# An Aspartyl Protease and Its Designed Partner: A Study in Molecular Recognition

The target was an aspartyl protease from Flavobacteriaceae, possibly one domain of the full protein.

Target sequence: MSDKEIEIRLDLKIDEHGFFYTNMDISKNDLSKTAYNCKVIIDTGASTSLIKPHLAENINIIRYGETNISNPLSLERERTNAYEVNLSNDLIMIPKLKCIEMKDLLYPADFLIGINVIKHYDFHWDSLNKNAYMVFRNKNHDV

Starting binder, the first reference: SEVEIEDDGSLTKKERKKVEKYLLYQLRKLKRKKGLDEKDLERIIYTKNDDGNPIVEFIIKGEKYRLTFINLDEDDEN

Modelled complex:
Amino acid sequence: MSDKEIEIRLDLKIDEHGFFYTNMDISKNDLSKTAYNCKVIIDTGASTSLIKPHLAENINIIRYGETNISNPLSLERERTNAYEVNLSNDLIMIPKLKCIEMKDLLYPADFLIGINVIKHYDFHWDSLNKNAYMVFRNKNHDV
Amino acid sequence: SEVEIEDDGSLTKKERKKVEKYLLYQLRKLKRKKGLDEKDLERIIYTKNDDGNPIVEFIIKGEKYRLTFINLDEDDEN
């Protein structure tokens, strides 16, 4: 009733490798299958979002096609599978989020949120209290 | 008893159907996580925030929940 100022926040933790992460559910667009409580890393160094191939197989995500990616450590362009998923937690639902297959399986995560999502948020990091979060910013509000 | 439903008319018919689908999904999650049953649902409020994001609020066993939708209608064109 009085809480008109509630921020749309995605609270983040720091894992043992120094990655900012949160836990979210990842589901098919039709919500018929869900991978619950997946580890989702926030990575400003990724131009798009990535999904672990095994996770995409387990929830039977329909491929949207293939795309070309540039590997910043290699000048080679690669073709990879592209997908759409829903990400959610108890507070937010991000439907139809575009992602591509994660090629580097050494990431300690099920999903990686890249610039295609992060660019819509303000990232906050308080190193003293180890408190991090993203706040959704609606660019249409600032006309 | 019966669920009280409030709708301020801010959602289009298409948005309302999508939000209802995701609400049912969220209720199934709450049943698994906290054992909250759909029959314990007391109130549902459909609205939008000032930024135009659809919101569904609901009360179940006296606890208030809010689900905000980011880019709900961004799925079809380009």

The structures and the effects on binding described here are all computed: plausible predictions from a structural model, none verified by measurement.

## Trial 1: N53→W + I70→V

Two strand residues of the binder were replaced together. N53, on strand 3, lay near the target's I8, F136 and N138 without making much of any of them. I70, on strand 4, packed against the target's I8, I94 and F136, and its backbone paired with that of M93.

Relative to the reference, N53→W + I70→V was predicted to make the binder an equivalent binder of the target. W53 now packed on F136, while V70 kept the backbone pairing and touched I92, I94 and F136. The binder's L72 also reached I94, and the whole pose shifted. The added aromatic surface may have offset the smaller side chain at 70, though the pair cannot be separated here. The reference stayed as it was.

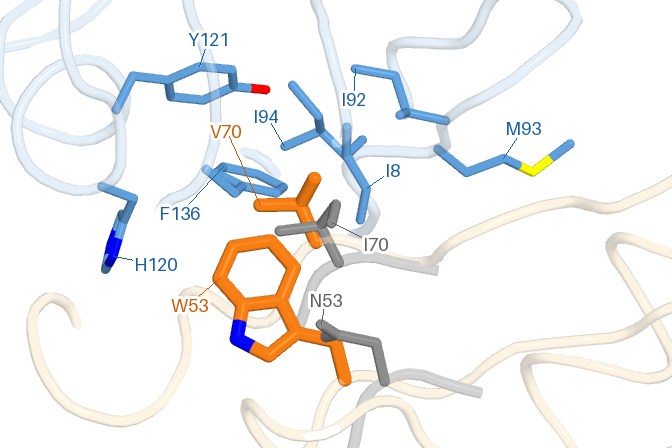
Binder replacements N53→W and I70→V, with old side chains in gray, new ones in orange and target residues, including I92, M93, I94 and F136, in blue. In every panel, a dashed line is a polar contact in that particular model; the text counts only contacts that most of the models share.

## Trial 2: D51→T

D51 sat in a binder loop at the edge of the interface. Its backbone hydrogen-bonded to the target's N138, and the residue packed on H141.

In the model, D51→T appeared to have no effect on binding to the target. T51 hydrogen-bonded to N138 and packed against it, giving up H141. Elsewhere, the binder's L67 gained contact with the target's L91, and K21 lost D30. Threonine is small and polar, which probably let it keep company with the polar N138 without the acid's charge. The replacement was not carried forward.

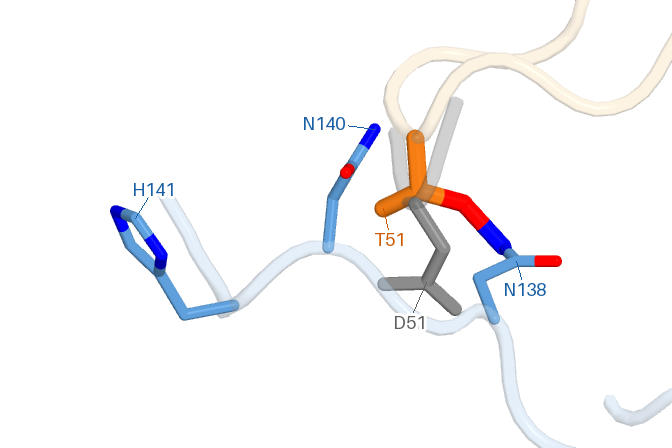
Binder replacement D51→T beside the target's N138, N140 and H141.

## Trial 3: R32→M + D51→N

R32, on helix 1 of the binder, both packed on the target's Y36 and hydrogen-bonded to it. D51 was again the loop residue with a backbone hydrogen bond to N138 and packing on H141.

With R32→M + D51→N, the predicted hold of the binder on the target was unchanged. M32 still packed on Y36 but no longer hydrogen-bonded to it. N51 packed on N138 and lost H141, and K21 again let go of D30. Methionine's long, nonpolar side chain could plausibly cover the aromatic ring much as arginine had. The reference was retained.

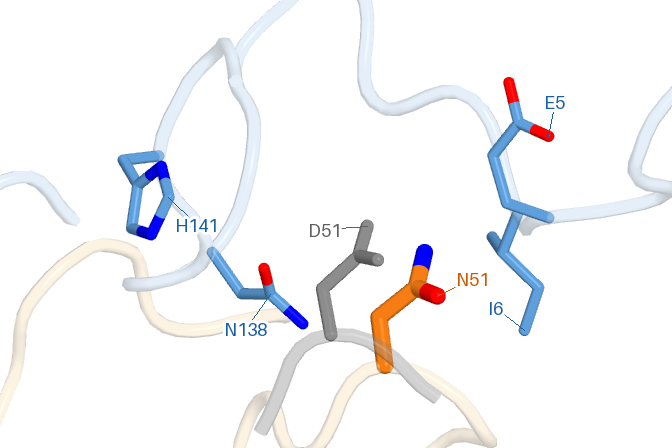
Binder replacement D51→N, with the target's E5, I6, N138 and H141.

## Trial 4: F69→N + D75→V

F69, on strand 4 of the binder, packed on the target's M93. D75, in the loop near the binder's C-terminus, packed on K96 and formed a salt bridge with it.

With F69→N + D75→V, the binder was predicted to hold the target less firmly. The model did not settle on a trustworthy arrangement for this variant, so its new contacts cannot be described. The pair removed a nonpolar partner for M93 and a negative charge facing K96; either loss could have contributed, and this trial does not say which mattered more. The reference was kept.

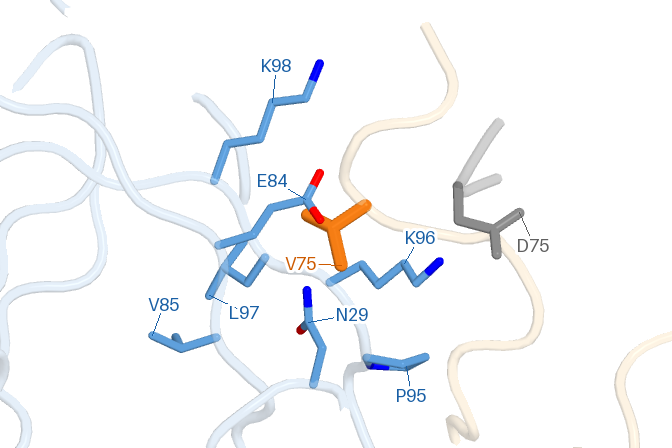
Binder replacement D75→V, laid onto the earlier design's pose, near the target's P95, K96 and K98.

## Trial 5: Q26→L + L67→D

Q26, on helix 1 of the binder, came close to the target's N89 and D90 but made only slight contact. L67, on strand 4, packed on I92 and M93.

The predicted consequence of Q26→L + L67→D was weakened binding. Again no reliable pose emerged from which to read contacts. A charged aspartate would be expected to sit poorly against the nonpolar I92 and M93, although the change at position 26 came along with it and its share is unknown. Neither replacement was carried forward.

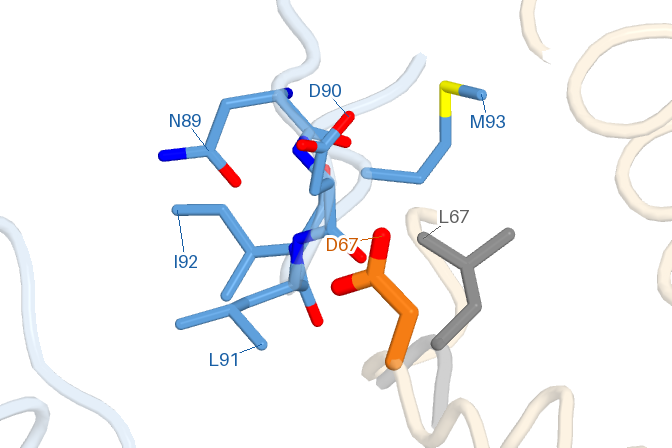
Binder replacement L67→D, laid onto the earlier design's pose, among the target's L91, I92 and M93.

## Trial 6: Y25→H

Y25 lay on helix 1 of the binder, facing the target. It packed on L31 and M93 and hydrogen-bonded to T34.

Relative to the reference, Y25→H was predicted to make the binder a better binder of the target. Yet H25 retained only the packing on L31; the contacts with M93 and T34 were gone, and K21 lost D30. The listed contacts therefore do not explain the gain. The design with H25 became the new reference.

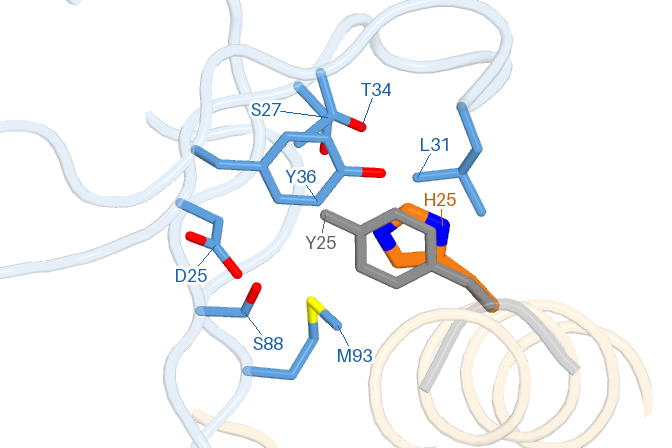
Binder replacement Y25→H, with the target's L31, T34 and M93 among the residues drawn.

## Trial 7: Y22→L + L72→G

In the new reference, Y22 on helix 1 of the binder packed on the target's L31, N86, M93 and P95 and hydrogen-bonded to N86. L72, in the loop after strand 4, packed on P95.

Y22→L + L72→G appeared, in the prediction, to impair binding to the target severely. No dependable pose was obtained, so the fate of each contact is unknown. The pair took away an aromatic ring and a whole nonpolar side chain, and the likely loss of buried surface around P95 fits the outcome without dividing the blame. The reference, with Y22 and L72, remained.

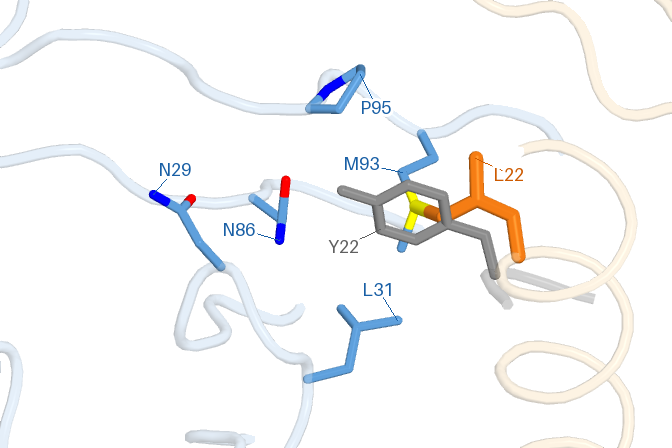
Binder replacement Y22→L, with the target's L31, N86, M93 and P95.

## Trial 8: D75→A

In the reference, the binder's D75 formed a salt bridge with the target's K98 but also lay close to E84, a residue of like charge.

With D75→A, the predicted hold of the binder on the target was unchanged. A75 packed on P95 and K96. The binder's T47 gained a hydrogen bond to K4, while the D51 backbone lost its bond to N138. Losing the attraction to K98 may have been balanced by relief from the repulsion with E84. The salt bridge thus looked dispensable in this setting, and the reference was unchanged.

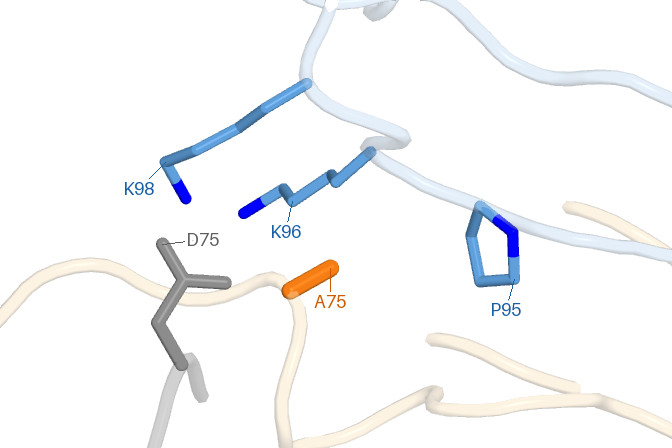
Binder replacement D75→A, the old binder laid onto the new pose, near the target's P95, K96 and K98.

## Trial 9: K13→P + F69→I

K13, on helix 1 of the binder, had no steady contact with the target. F69, on strand 4, packed on M93.

With K13→P + F69→I, the binder was predicted to hold the target far more firmly. I69 packed on both M93 and P95, and P13 still touched nothing on the target. Around them, Q26 gained M93, and I70 exchanged I94 for I92; Y22 lost its hydrogen bond to N86, and the D51 backbone lost its bond to N138. Isoleucine's compact nonpolar side chain probably suited the M93 and P95 surface, but the part played by P13 was not isolated. Both replacements entered the new reference.

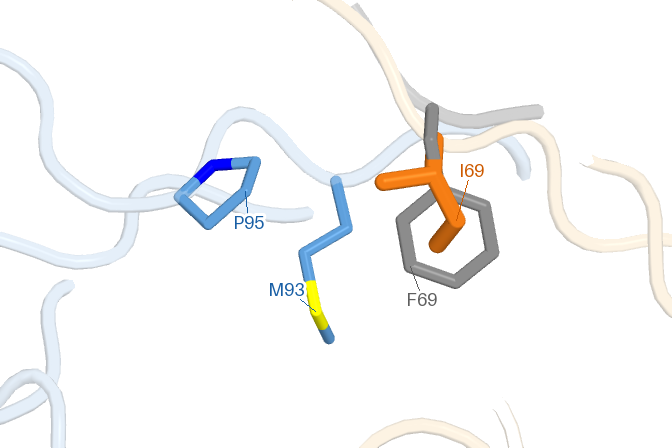
Binder replacement F69→I beside the target's M93 and P95.

## Trial 10: D51→L + I70→Y

The binder's D51 now packed on the target's N138. I70 packed on I92 and F136, with its backbone still paired to M93.

The predicted consequence of D51→L + I70→Y was weakened binding. L51 kept its packing on N138, and Y70 kept both F136 and the backbone pairing, but contact with I92 disappeared. Tyrosine may have been too large to fit here as isoleucine did, though the leucine at 51 could also have contributed. The reference stood.

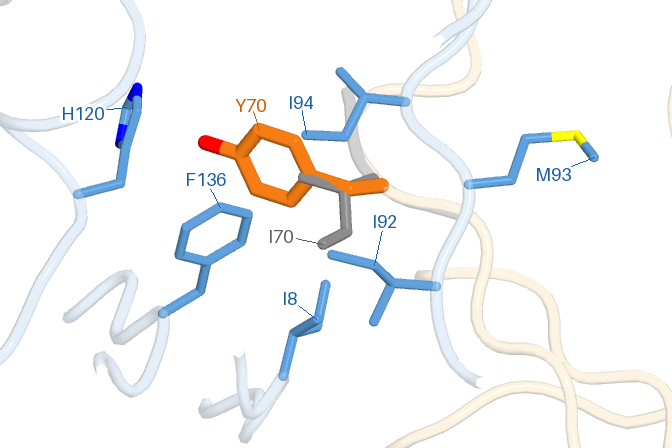
Binder replacement I70→Y, with the target's I92, M93 and F136 among the residues drawn.

## Trial 11: K29→I

K29, on helix 1 of the binder, formed a salt bridge with the target's D25, packed on Y36 and hydrogen-bonded to S88.

Relative to the reference, K29→I was predicted to make the binder an equivalent binder of the target. I29 kept only the packing on Y36. The binder's K33 moved its salt bridge from D90 to D25 and hydrogen-bonded to N37, while Q26 lost M93. The neighboring lysine probably compensated by supplying the positive charge that D25 had lost. K29 stayed in the reference.

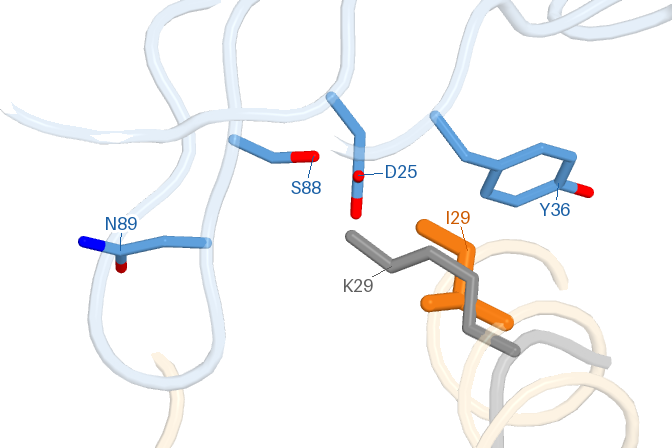
Binder replacement K29→I, with the target's D25, Y36, S88 and N89.

## Trial 12: E42→Q

E42 was on strand 2 of the binder and had no steady contact with the target.

In the model, E42→Q appeared to have no effect on binding to the target. Q42 made no steady contact either, although the binder's D73 gained a salt bridge with K98. A modest change of charge away from the interface would be expected to matter little. E42 was retained.

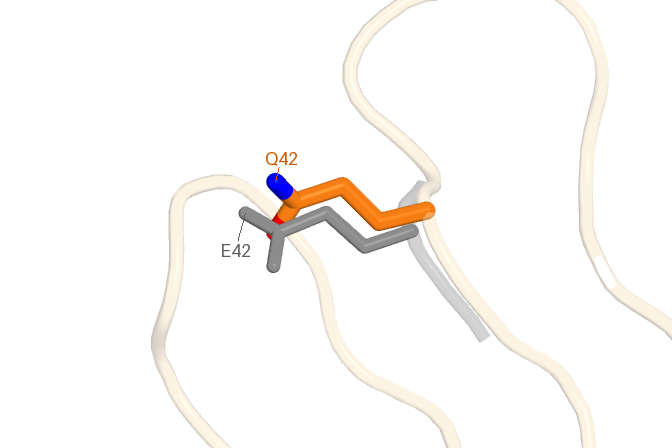
Binder replacement E42→Q, with no target residue close enough to be drawn.

## Trial 13: I70→V

This trial changed I70 alone. In the reference it packed on the target's I92 and F136, with its backbone paired to M93.

With I70→V, the predicted hold of the binder on the target loosened. V70 kept F136 and the backbone pairing but lost I92, and the binder's H25 lost a hydrogen bond to S27. Valine's smaller side chain probably filled the space less well. The same replacement had been tolerated in Trial 1, but there it came with W53, in an earlier reference, and still touched I92. I70 was kept.

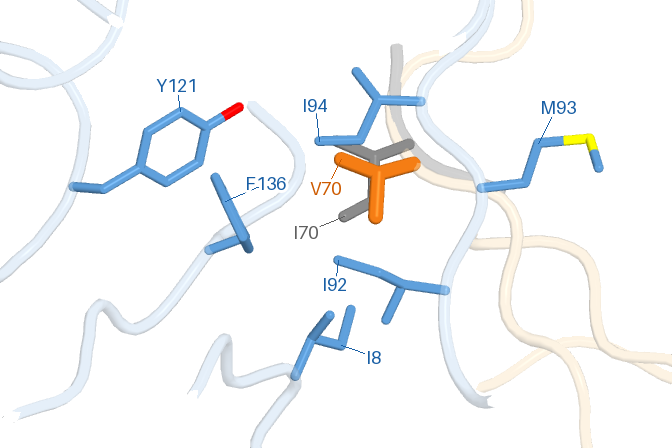
Binder replacement I70→V, with the target's I92, M93 and F136 among the residues drawn.

## Trial 14: E77→D

E77 lay in the binder's C-terminal loop, without steady contact with the target.

With E77→D, the binder was predicted to hold the target just as firmly. D77 made no steady contact either. The replacement preserved the negative charge and only shortened the side chain, so little change would be expected. The reference was not altered.

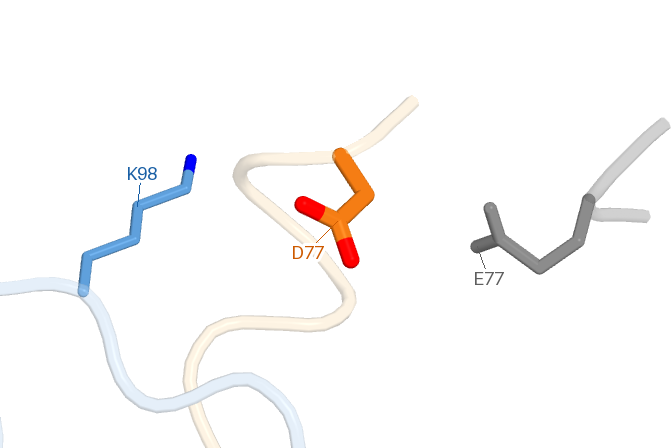
Binder replacement E77→D, the old binder laid onto the new pose, near the target's K98.

## Trial 15: L67→R + T68→E

Two neighbors on strand 4 of the binder were replaced. L67 packed on the target's I92 and M93. T68 packed on I8, and its backbone paired with those of L91 and M93.

The predicted consequence of L67→R + T68→E was severely weakened binding. No pose was reliable enough to show new contacts. Placing charged side chains against I8, I92 and M93 would be expected to be costly, but the two effects cannot be told apart. L67 and T68 remained in the reference.

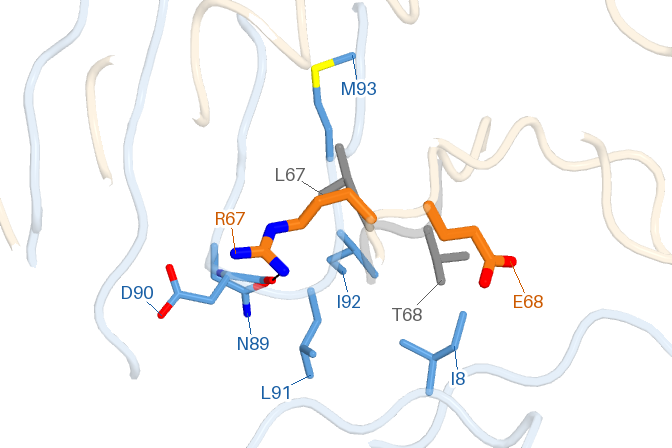
Binder replacements L67→R and T68→E, with the target's I8, L91, I92 and M93 among the residues drawn.

## Trial 16: K21→H + E57→Q

K21, on helix 1 of the binder, packed on the target's L31. E57, on strand 3, had no steady contact with the target.

Relative to the reference, K21→H + E57→Q was predicted to make the binder an equivalent binder of the target. H21 packed on L31 as K21 had, and Q57 gained a hydrogen bond to D3. Preserved contact with L31 probably accounts for much of the similarity; the new hydrogen bond brought no visible benefit. The pair was not adopted.

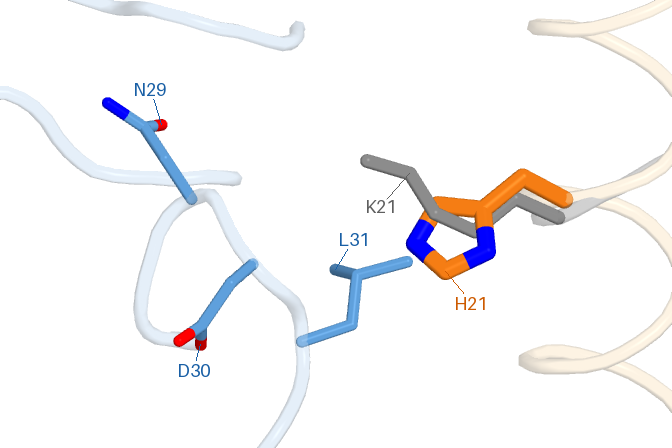
Binder replacement K21→H, with the target's N29, D30 and L31.

## The Final Design

The best design overall was the reference established in Trial 9. It carried Y25→H, K13→P and F69→I, and was predicted to bind far better than the starting binder.

Final binder: SEVEIEDDGSLTPKERKKVEKYLLHQLRKLKRKKGLDEKDLERIIYTKNDDGNPIVEFIIKGEKYRLTIINLDEDDEN

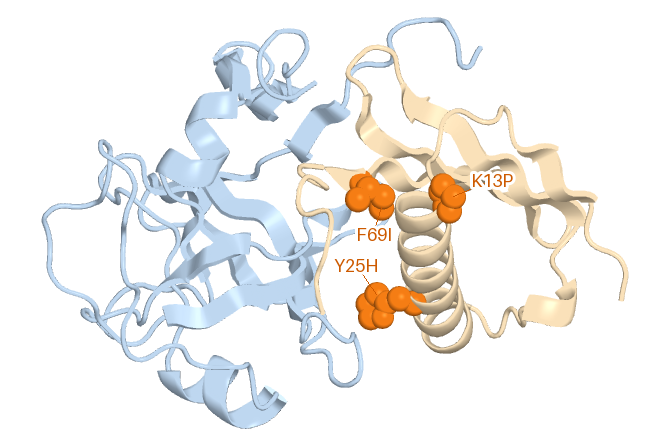
The whole final complex, with the target in pale blue, the binder in pale orange and the side chains that differ from the start as orange spheres.

## What This Target Wants from a Binder

The predictions favor a nonpolar strand 4 on the binder, laid along the target's I92, M93 and I94 strand. Position 67 is best served by leucine against I92 and M93; both pairs that put a charge there did worse. At 68, threonine packs on I8 while its backbone pairs with L91 and M93, and glutamate is a doubtful choice, though it was tried only alongside L67→R. Position 69 favors compact isoleucine against M93 and P95. Asparagine there belonged to a losing pair, and isoleucine's own share of the large gain remains uncertain. Position 70 favors isoleucine, which reaches both I92 and F136: valine alone did worse in the later reference, and tyrosine did worse alongside D51→L.

Helix 1 supplies the other half of the interface. At 22, an aromatic residue covering L31, M93 and P95 looks valuable, although its loss was tested only together with that of L72. Histidine is favored at 25, for reasons the contacts leave unclear. Positive charge near D25 and D90 is useful, yet K29 and K33 can partly cover for each other. At 32, a long side chain that packs on Y36 seems sufficient, since methionine was tolerated alongside D51→N.

The rim is more forgiving. Position 51 accepted threonine, and asparagine in a pair, beside N138; position 75 accepted alanine in place of its salt-bridging aspartate. The clearest things to avoid are charge facing the I92 and M93 surface and a change of size at position 70 that gives up I92.